The binder covers a patch of the HpcH/HpaI aldolase from Actinomycetes where several helix ends, their adjoining loops and a strand meet. The surface mixes charged side chains, exposed backbone and some hydrophobic ground.

Target sequence: MRKPAADTLRVSNTVLDVLKRGDVATALSIRLVRTPEIVLLARSAGFDAVFVDLEHSTITDDATSQINMTALAAGITPLIHVRSAYAETIGAGLDGGALGIIVPHVDSVEDAEAAVKAARYAPRGERGISSALPFFDFRAVQPEAATAAVDAATLVIAMVESQTALDRIDEIAAVDGVDVLLVGANDLTADIGVPGHHGSPEAWAAYRRVIGAAEAAGKFAGIGGVPIEGGVLREVIQAGMRFVSAGPEIRHLGRAVTAWNHEVRSAM

Starting nanobody (VHH): EVQLVESGGGLVQTGDSLRLSCAASGSRFGSFTMAWFRQAPGKQRELVARVARSGDTHYADFAKVRFTISRDTAKQTVYLQMSSLRPEDTAVYYCAVIILRDRYWGQGTQVTVSS

Predicted complex (target, then binder):
């Protein structure tokens, strides 16, 4: 019988490494680019993660896997922003190279438990076992060692973006197998009656509530959708946000090309 | 790498008070939830109290009245103030950092409470 390699078998996850050091992990959302070169750009910019946004794009599973396998080779954590905790495609996305899921609209313990169930192997969940995974360059490995290594490297990120989720945040944070509570600031501010007012007292009460719940459970808080301008993003990081999304690549591209065109035209 | 060093244990009498300290070194230690656990001979290690980065605390039922956990972020130190000690409090007390499912332990400090 072959000796198990469990004590030497490890899957690297840059985001986990950053978070476990007490540092801020940064992520770039991918909503337009369907090809792997976006990963090289994210690496040169110094991002810790990329995540394909399957909720708000038409990017295919095949393109997603190509991006994610390239991210693994580049040392950047690949994640998928899934359509829901109940999406049938979560298993394929994870086996296609993702080291975690970002689950939108987690409003209850049931939603959080469904996310864990889909992303984690037995006995913690119901993720199906595959004998050929990109994390091991498709080499044969002992199933027990492989599932332990992959599960330890897999992130479950629950998005908090409603008053309903805020009312239940301590219970959601306590769900075993959830790692990060991620504020979706645009949807959250809209839901609590202050759309787009990311620095309002109402928004700040929500951010502090999520940070407090994550920390009480020994877990991490995160945020996306807050602009770099105006100082709010710096302040929420100082308050305890640790996983920070830059938002989608198309927004940054659009801003940059617009600024260039205005500059050229102003020279007339 | 985080290193945790407990101190302040010793032999005391029933009814005495004792303050345990846990000094941390290494990375951004103040960014995580800290806890005290204890292990009596032949027993499993059990939670005594924990304190989040924010200062929020939680206590095991046996500790709620007699024990107080606190932290000093500037000194990277966590304290456990124990009062009205009883012989059943005799144990090795361990400091821990809690990160997700992982616990990072110190070597422990012995507390012995005589009748």
């Amino acid at each position: 019988m072959r000796k198990p390699a469990a004590d030497t078998l490890r899957v690297s996850n840059t985001v986990l490494d950053v978070l476990k050091r007490g540092d801020v992990a940064t992520a770039l959302s991918i909503r337009l680019v369907r090809t792997p070169e976006i990963v090289l750009l994210a690496r040169s910019a110094g991002f810790d993660a990329v995540f394909v946004d399957l909720e708000h794009s038409t990017i295919t599973d095949d393109a997603t896997s190509q991006i994610n396998m390239t991210a693994l080779a580049a040392g950047i954590t690949p994640l998928i922003h899934v359509r829901s905790a109940y999406a049938e495609t979560i298993g394929a996305g994870l086996d296609g190279g993702a080291l975690g899921i970002i689950v939108p609209h987690v409003d209850s313990v049931e939603d959080a438990e469904a996310a864990v169930k889909a992303a984690r192997y037995a006995p913690r969940g119901e993720r199906g076992i595959s004998s050929a995974l990109p994390f091991f360059d498709f080499r044969a490995v002992q199933p027990e060692a492989a599932t332990a290594a992959v599960d330890a490297a897999t992130l479950v990120i629950a998005m908090v973006e409603s008053q309903t989720a805020l009312d239940r945040i301590d219970e959601i944070a306590a769900v075993d197998g959830v790692d990060v509570l991620l504020v979706g600031a645009n949807d959250l501010t809209a839901d609590i009656g202050v759309p787009g007012h990311h620095g309002s007292p109402e928004a700040w009460a929500a951010y502090r509530r999520v940070i407090g719940a994550a920390e009480a459970a020994g877990k991490f808080a995160g945020i996306g959708g807050v602009p770099i301008e105006g100082g709010v993003l710096r302040e929420v990081i100082q308050a305890g946000m640790r996983f920070v999304s830059a938002g989608p690549e198309i927004r940054h591209l659009g801003r940059a090309v617009t600024a260039w065109n205005h500059e050229v035209r102003s020279a007339m | 790498e985080v290193q945790l060093v407990e101190s302040g244990g010793g032999l005391v009498q029933t009814g005495d008070s004792l303050r345990l300290s846990c000094a941390a070194s290494g990375s951004r230690f103040g960014s995580f939830t800290m806890a005290w656990f204890r292990q009596a001979p032949g027993k499993q290690r059990e939670l005594v109290a924990r304190v989040a980065r924010s200062g929020d605390t939680h206590y095991a039922d046996f500790a709620k009245v007699r024990f107080t956990i606190s932290r000093d972020t500037a000194k990277q130190t966590v304290y456990l103030q124990m009062s009205s000690l009883r012989p059943e409090d005799t144990a090795v007390y361990y400091c821990a950092v809690i990160i997700l499912r992982d616990r990072y332990w110190g070597q422990g400090t012995q507390v012995t409470v005589s009748s």

All structures and binding outcomes here are computed from modeled complexes, and none is measured. Numbering runs sequentially along each chain, with no antibody scheme. Mutations are always in the binder, and each variant is built on and compared with the template, the best design so far.

## Variant 1: F32L and R53P

Set against the template, the F32L/R53P variant is predicted to bind far more weakly. In the template, CDR1's Phe32 lies against target Lys20, Arg21, Gly22 and Phe220, while CDR2's Arg53 salt-bridges target Glu215 and hydrogen-bonds to the Ala239 backbone. The variant cannot be placed reliably, so neither mutation can be singled out.

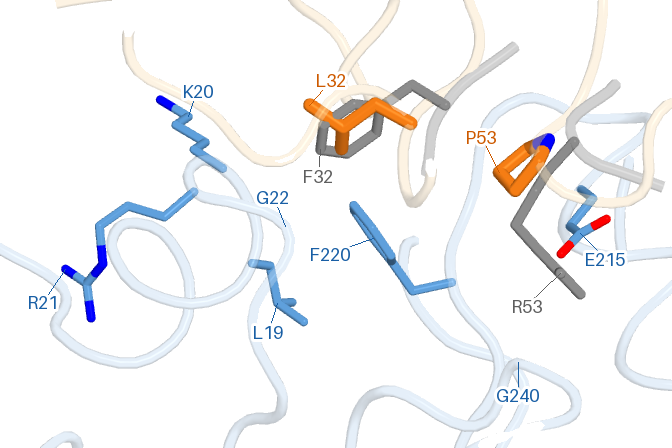
F32L and R53P near target Lys20, Phe220 and Glu215, with old side chains gray, new ones orange and target residues blue. Dashes in these pictures mark polar contacts in a single prediction; a bond that most other predictions lack is treated as absent in the text.

## Variant 2: R28S, A52V and R101E

R28S, A52V and R101E together likely make a looser binder. Ser28 in CDR1 reaches the target's Arg21 backbone but gives up the salt bridge to Asp23. Val52 adds contact with target Ala216, while binder Ser54 loses its backbone hydrogen bond to Glu215. In CDR3, Glu101 pairs with target Arg124 but sits near Asp179, trading one like-charge neighbor for another. Any of these could contribute.

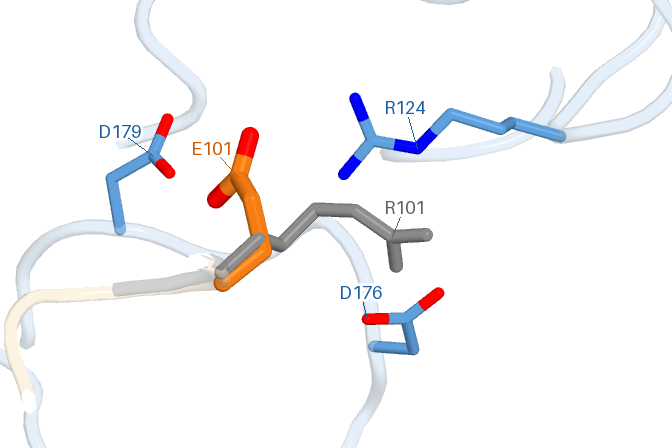
R101E beside target Arg124, Asp176 and Asp179.

## Variant 3: R53P

The modeled complex suggests that R53P alone leaves binding about the same. Proline still rests on target Glu215 but loses the salt bridge and the Ala239 hydrogen bond. Removing a positive charge near target Arg242 may compensate. The starting design remains the template.

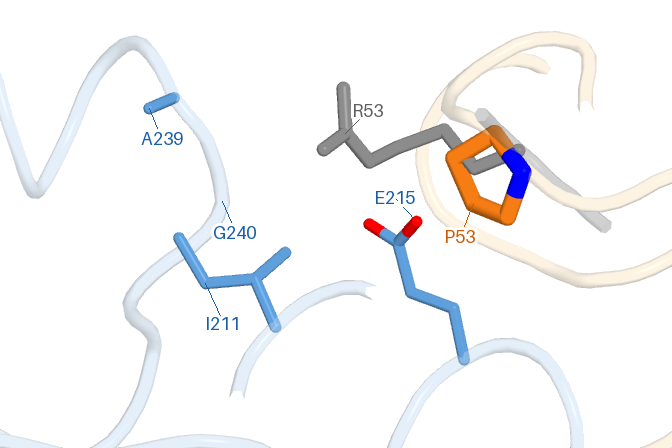
R53P beside target Glu215 and Ala239.

## Variant 4: S31R and A52G

For S31R with A52G, the prediction is that binding is up. Ser31 in CDR1 only grazes target Gly22, whereas arginine lies against it, hydrogen-bonds to the Arg21 backbone and salt-bridges Asp23.

Gly52 makes less contact than alanine, but its neighbors gain: binder Thr33 meets target Gly218, Arg50 meets Ala216, and the Arg53 backbone bonds to Glu215. Losing the methyl may let CDR2 settle closer. The credit cannot be divided, and both mutations enter the template.

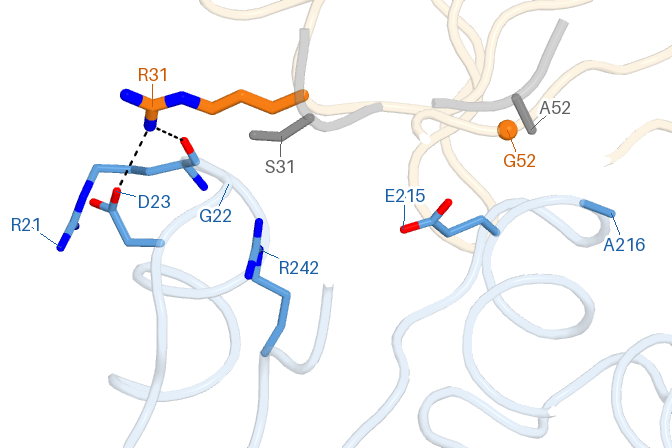
S31R and A52G with target Arg21, Gly22, Asp23 and Glu215.

## Variant 5: S54K

S54K is predicted to be a wash. Ser54 hydrogen-bonds to target Glu215 through both backbone and side chain, while lysine merely brushes Glu215 and Ala239 and forms no salt bridge. Binder Arg50 also loses contact with Ala216. The contacts do not explain why these losses cost so little, and Ser54 stays.

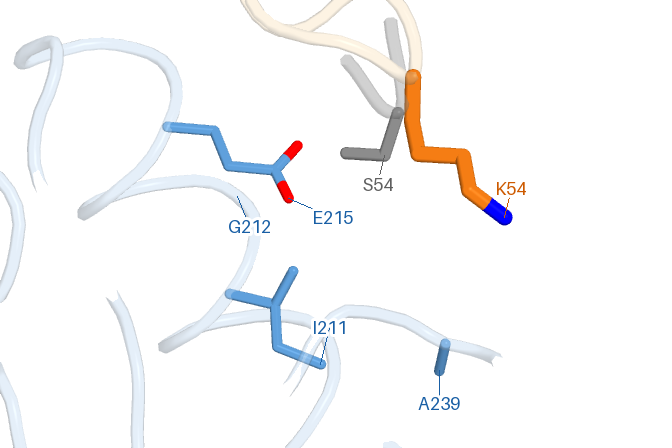
S54K near target Glu215 and Ala239.

## Variant 6: R50M

The R50M variant comes out ahead of the template in predicted binding. Arg50, at the start of CDR2, touches target Ala216 and hydrogen-bonds to its backbone. Methionine instead leans on Ala217. A flexible nonpolar chain plausibly suits these alanines better than a charge with no acidic partner. Met50 is carried forward.

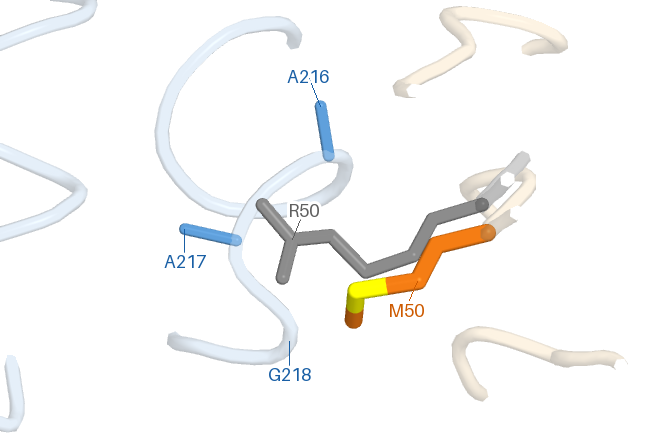
R50M beside target Ala216, Ala217 and Gly218.

## Variant 7: L100G

L100G likely weakens binding. Leu100 in CDR3 fits against target Asp179, Lys219 and Phe220, and shares a backbone hydrogen bond with Gly218. Glycine keeps only that bond, and binder Phe32 and Ile99 also lose touch with Phe220. Leucine therefore appears to hold a small hydrophobic cluster together. New bonds from binder Arg101 to the target backbone at Asp151 and Thr154 do not make up for it.

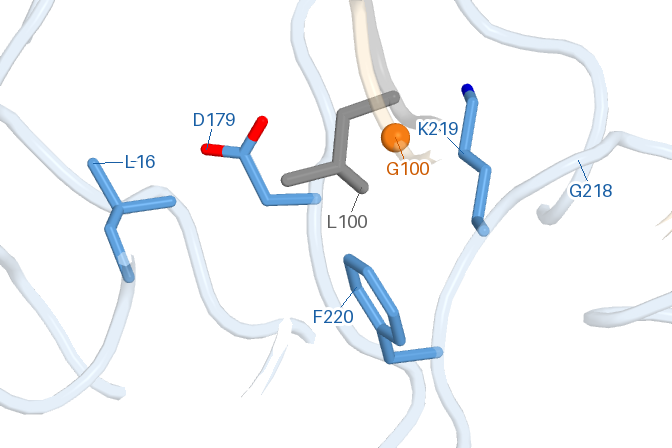
L100G with target Asp179, Gly218, Lys219 and Phe220.

## Variant 8: R28T, S54Y and D56W

Modeling suggests that R28T, S54Y and D56W loosen binding greatly. In this template, Arg28 hardly reaches target Arg21, Ser54 bonds to Glu215, and CDR2's Asp56 rests on Gly212. No dependable complex emerges for the variant. Two large aromatics may crowd the target helix, though that is only an inference.

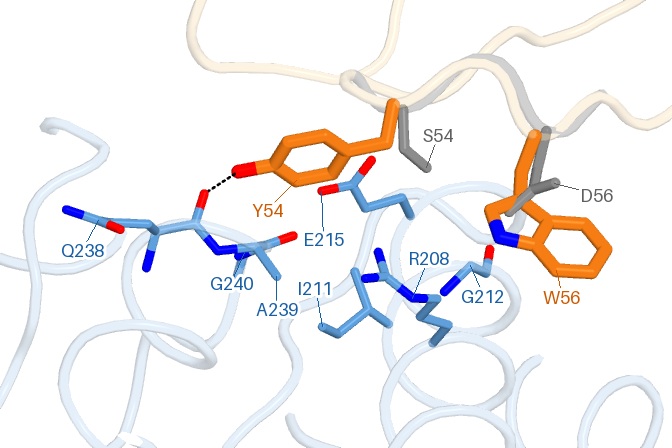
S54Y and D56W near target Gly212, Glu215 and Ala239.

## Variant 9: I99M and R101E

The computed call for I99M with R101E is that binding is sharply down. Ile99 in CDR3 contacts target Lys20 and Phe220. Arg101, although near target Arg120 and Arg124, here salt-bridges Asp179 and bonds to the Ala152 backbone. Glutamate could repel Asp179, but the variant's placement is too uncertain to confirm this or to clear Met99.

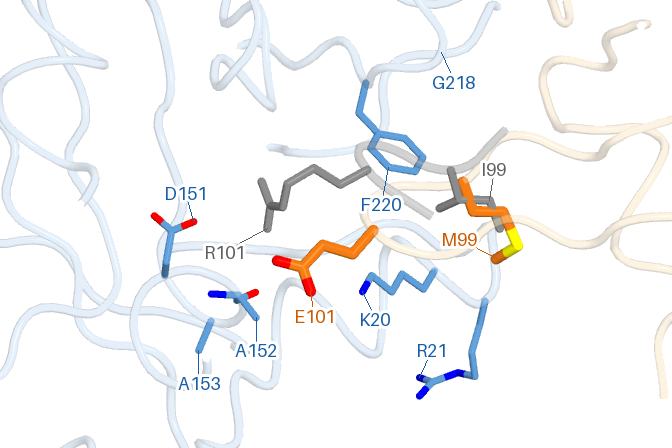
R101E and I99M laid onto the earlier design's pose, near target Lys20, Ala152 and Phe220.

## Variant 10: R28N, R53P and L100M

R28N, R53P and L100M amount to a probable impairment in modeled binding. Asn28 bonds to the target's Arg21 backbone. Met100 keeps the Gly218 bond and the Asp179 and Phe220 contacts, and exchanges Lys219 for Leu16 and Lys20. Pro53 gives up arginine's polar links to Glu215 and Ala239. Since R53P was neutral on an earlier template, the contacts point to no clear culprit.

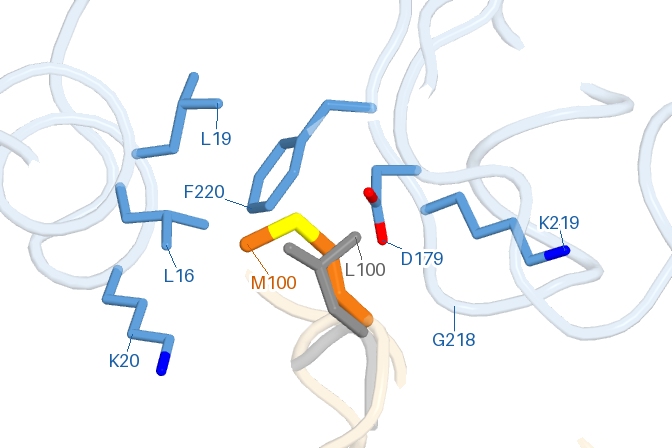
L100M among target Leu16, Lys20, Asp179 and Phe220.

## Variant 11: R28Y and R53G

Compared with the template, R28Y/R53G has far poorer predicted binding. Tyr28 only skims target Lys20, and Gly53 nearly lets go of Glu215. Binder Thr33 loses Gly218, Met50 slips from Ala217 to Ala216, and Asp56 leaves Gly212 to sit near the like charge of Glu215. Glycine may let CDR2 shift in a way rigid proline does not, but its effect is not isolated.

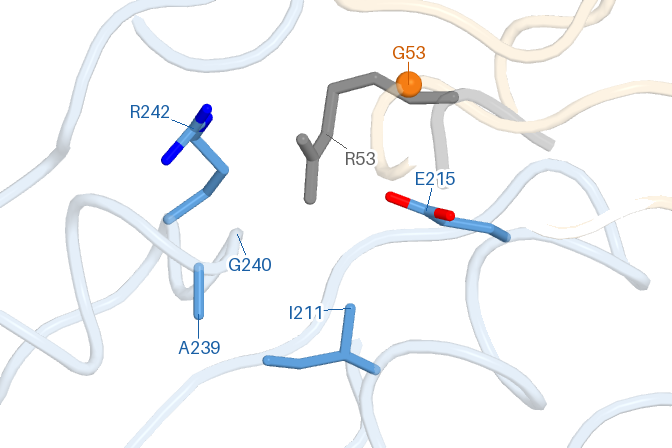
R53G near target Glu215, Ala239 and Arg242.

## Variant 12: R28E, L100T and D102N

R28E, L100T and D102N likely yield a much looser binder. Threonine is shorter and more polar than the leucine against target Phe220, and asparagine cannot keep the salt bridge from CDR3's Asp102 to target Lys20. Glu28 also reverses a charge in CDR1. These are only candidate causes, because the model finds no trustworthy binding position.

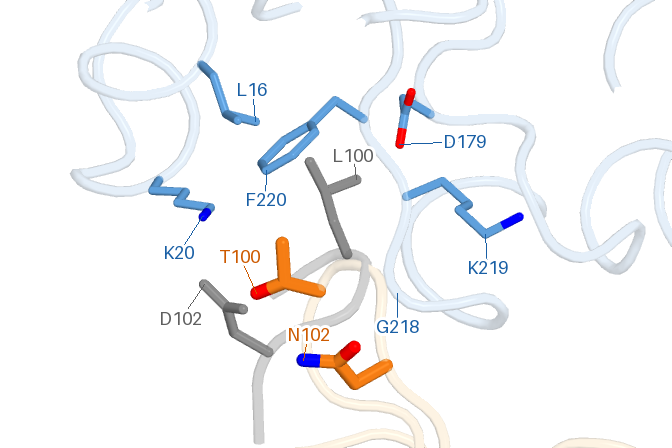
L100T and D102N near target Lys20, Asp179 and Phe220.

## Variant 13: R53P, S54R and D56S

The modeled complex indicates that R53P, S54R and D56S tighten binding. In effect, the arginine moves one position along. Arg54 takes over the salt bridge to target Glu215 and the bond to the Ala239 backbone, and also lies against Ala239 and Gly240, though it remains near Arg242. Pro53 keeps touching Glu215, and Ser56 keeps the Gly212 contact while removing an acid from Glu215's neighborhood.

Lysine at 54 made no such bridge, but Arg53 was still present then. The gain belongs to the three mutations together, and all join the template.

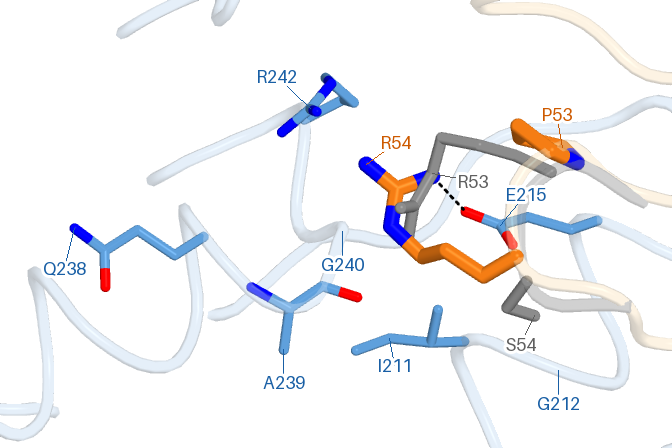
S54R and R53P with target Glu215, Ala239, Gly240 and Arg242.

## Variant 14: F32L and T57A

With F32L and T57A, the forecast is that binding is down. Leu32 keeps target Phe220 but loses Lys20, Arg21 and Gly22. Position 57 in CDR2 only grazes Ala216 with either side chain. Losing the broad aromatic ring is thus the likelier cause, which also fits variant 1.

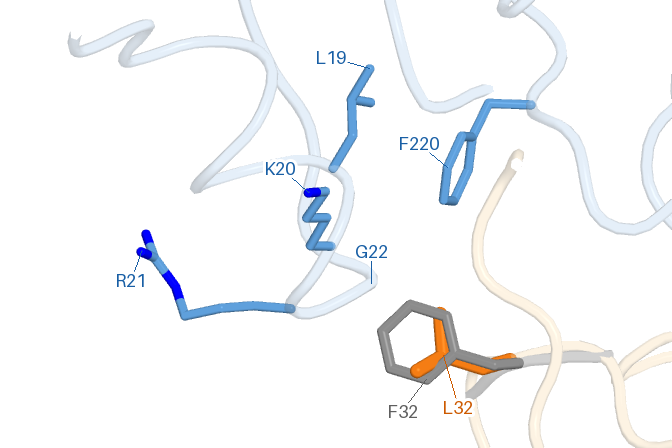
F32L beside target Lys20, Arg21, Gly22 and Phe220.

## Variant 15: G52Q, R54S and R101L

G52Q, R54S and R101L are predicted to be a severe impairment. Glutamine adds bulk beside target Glu215, and serine removes Arg54's salt bridge to it. Leucine cannot replace Arg101's salt bridge and backbone bond, both now made to target Asp151. With no credible complex, their shares of the loss are unknown.

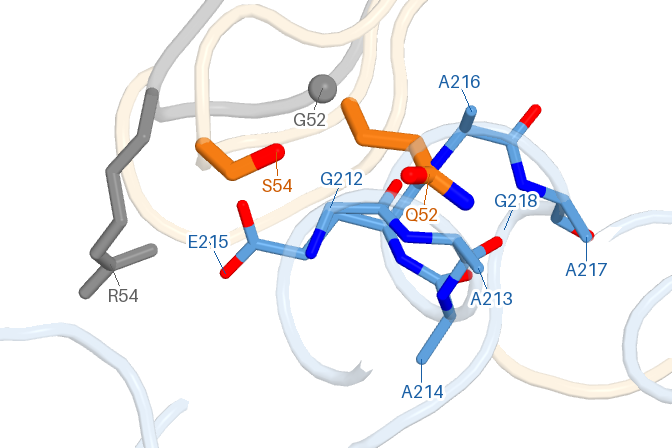
R54S and G52Q laid onto the earlier design's pose, near target Glu215 and Ala216.

## Variant 16: T33R and R101W

Against the template, the T33R/R101W variant is computed to bind much more weakly. Thr33 in CDR1 bonds to the target's Glu215 backbone and touches Gly218, a close fit that may not admit arginine. Tryptophan at 101 forfeits the Asp151 salt bridge. The variant's position is again unresolved, so both explanations are tentative.

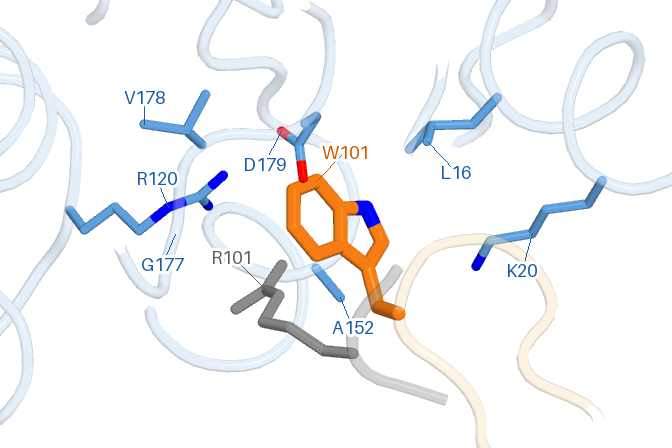
R101W laid onto the earlier design's pose, near target Arg120, Ala152 and Asp179.

## What this target wants

The best design is variant 13, carrying S31R, R50M, A52G, R53P, S54R and D56S. Its interface is modeled with confidence, and its predicted binding is far better than the start's.

Final sequence: EVQLVESGGGLVQTGDSLRLSCAASGSRFGRFTMAWFRQAPGKQRELVAMVGPRGSTHYADFAKVRFTISRDTAKQTVYLQMSSLRPEDTAVYYCAVIILRDRYWGQGTQVTVSS

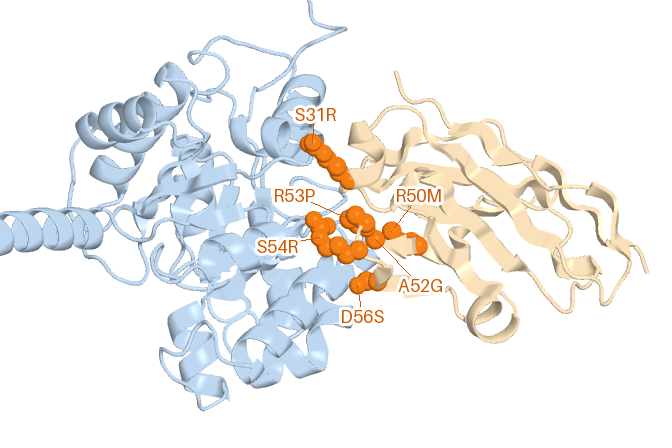
The final complex, with the target pale blue, the binder pale orange and side chains that differ from the start as orange spheres.

The predictions favor a hydrophobic center on target Phe220, built from binder Phe32, Ile99 and Leu100, with the backbone at 100 bonded to target Gly218. Leucine's bulk has the most direct support, and the aromatic ring at 32 probably matters too.

Around that center, they favor complementary charges: binder Arg28 and Arg31 for target Asp23, Arg54 for Glu215, Arg101 for Asp151, and Asp102 for Lys20. These arginines also hydrogen-bond to exposed target backbone. Along the helix bearing Glu215, the preferred binder residues are nonpolar Met50 and compact Thr33, Gly52, Pro53 and Ser56.

The models argue against shrinking 32 or 100, adding bulk at 33, 52 or 56, putting glycine at 53, and replacing Arg28, Arg101 or Asp102. Apart from L100G, these warnings come from combined mutations, so they are less certain for any single position.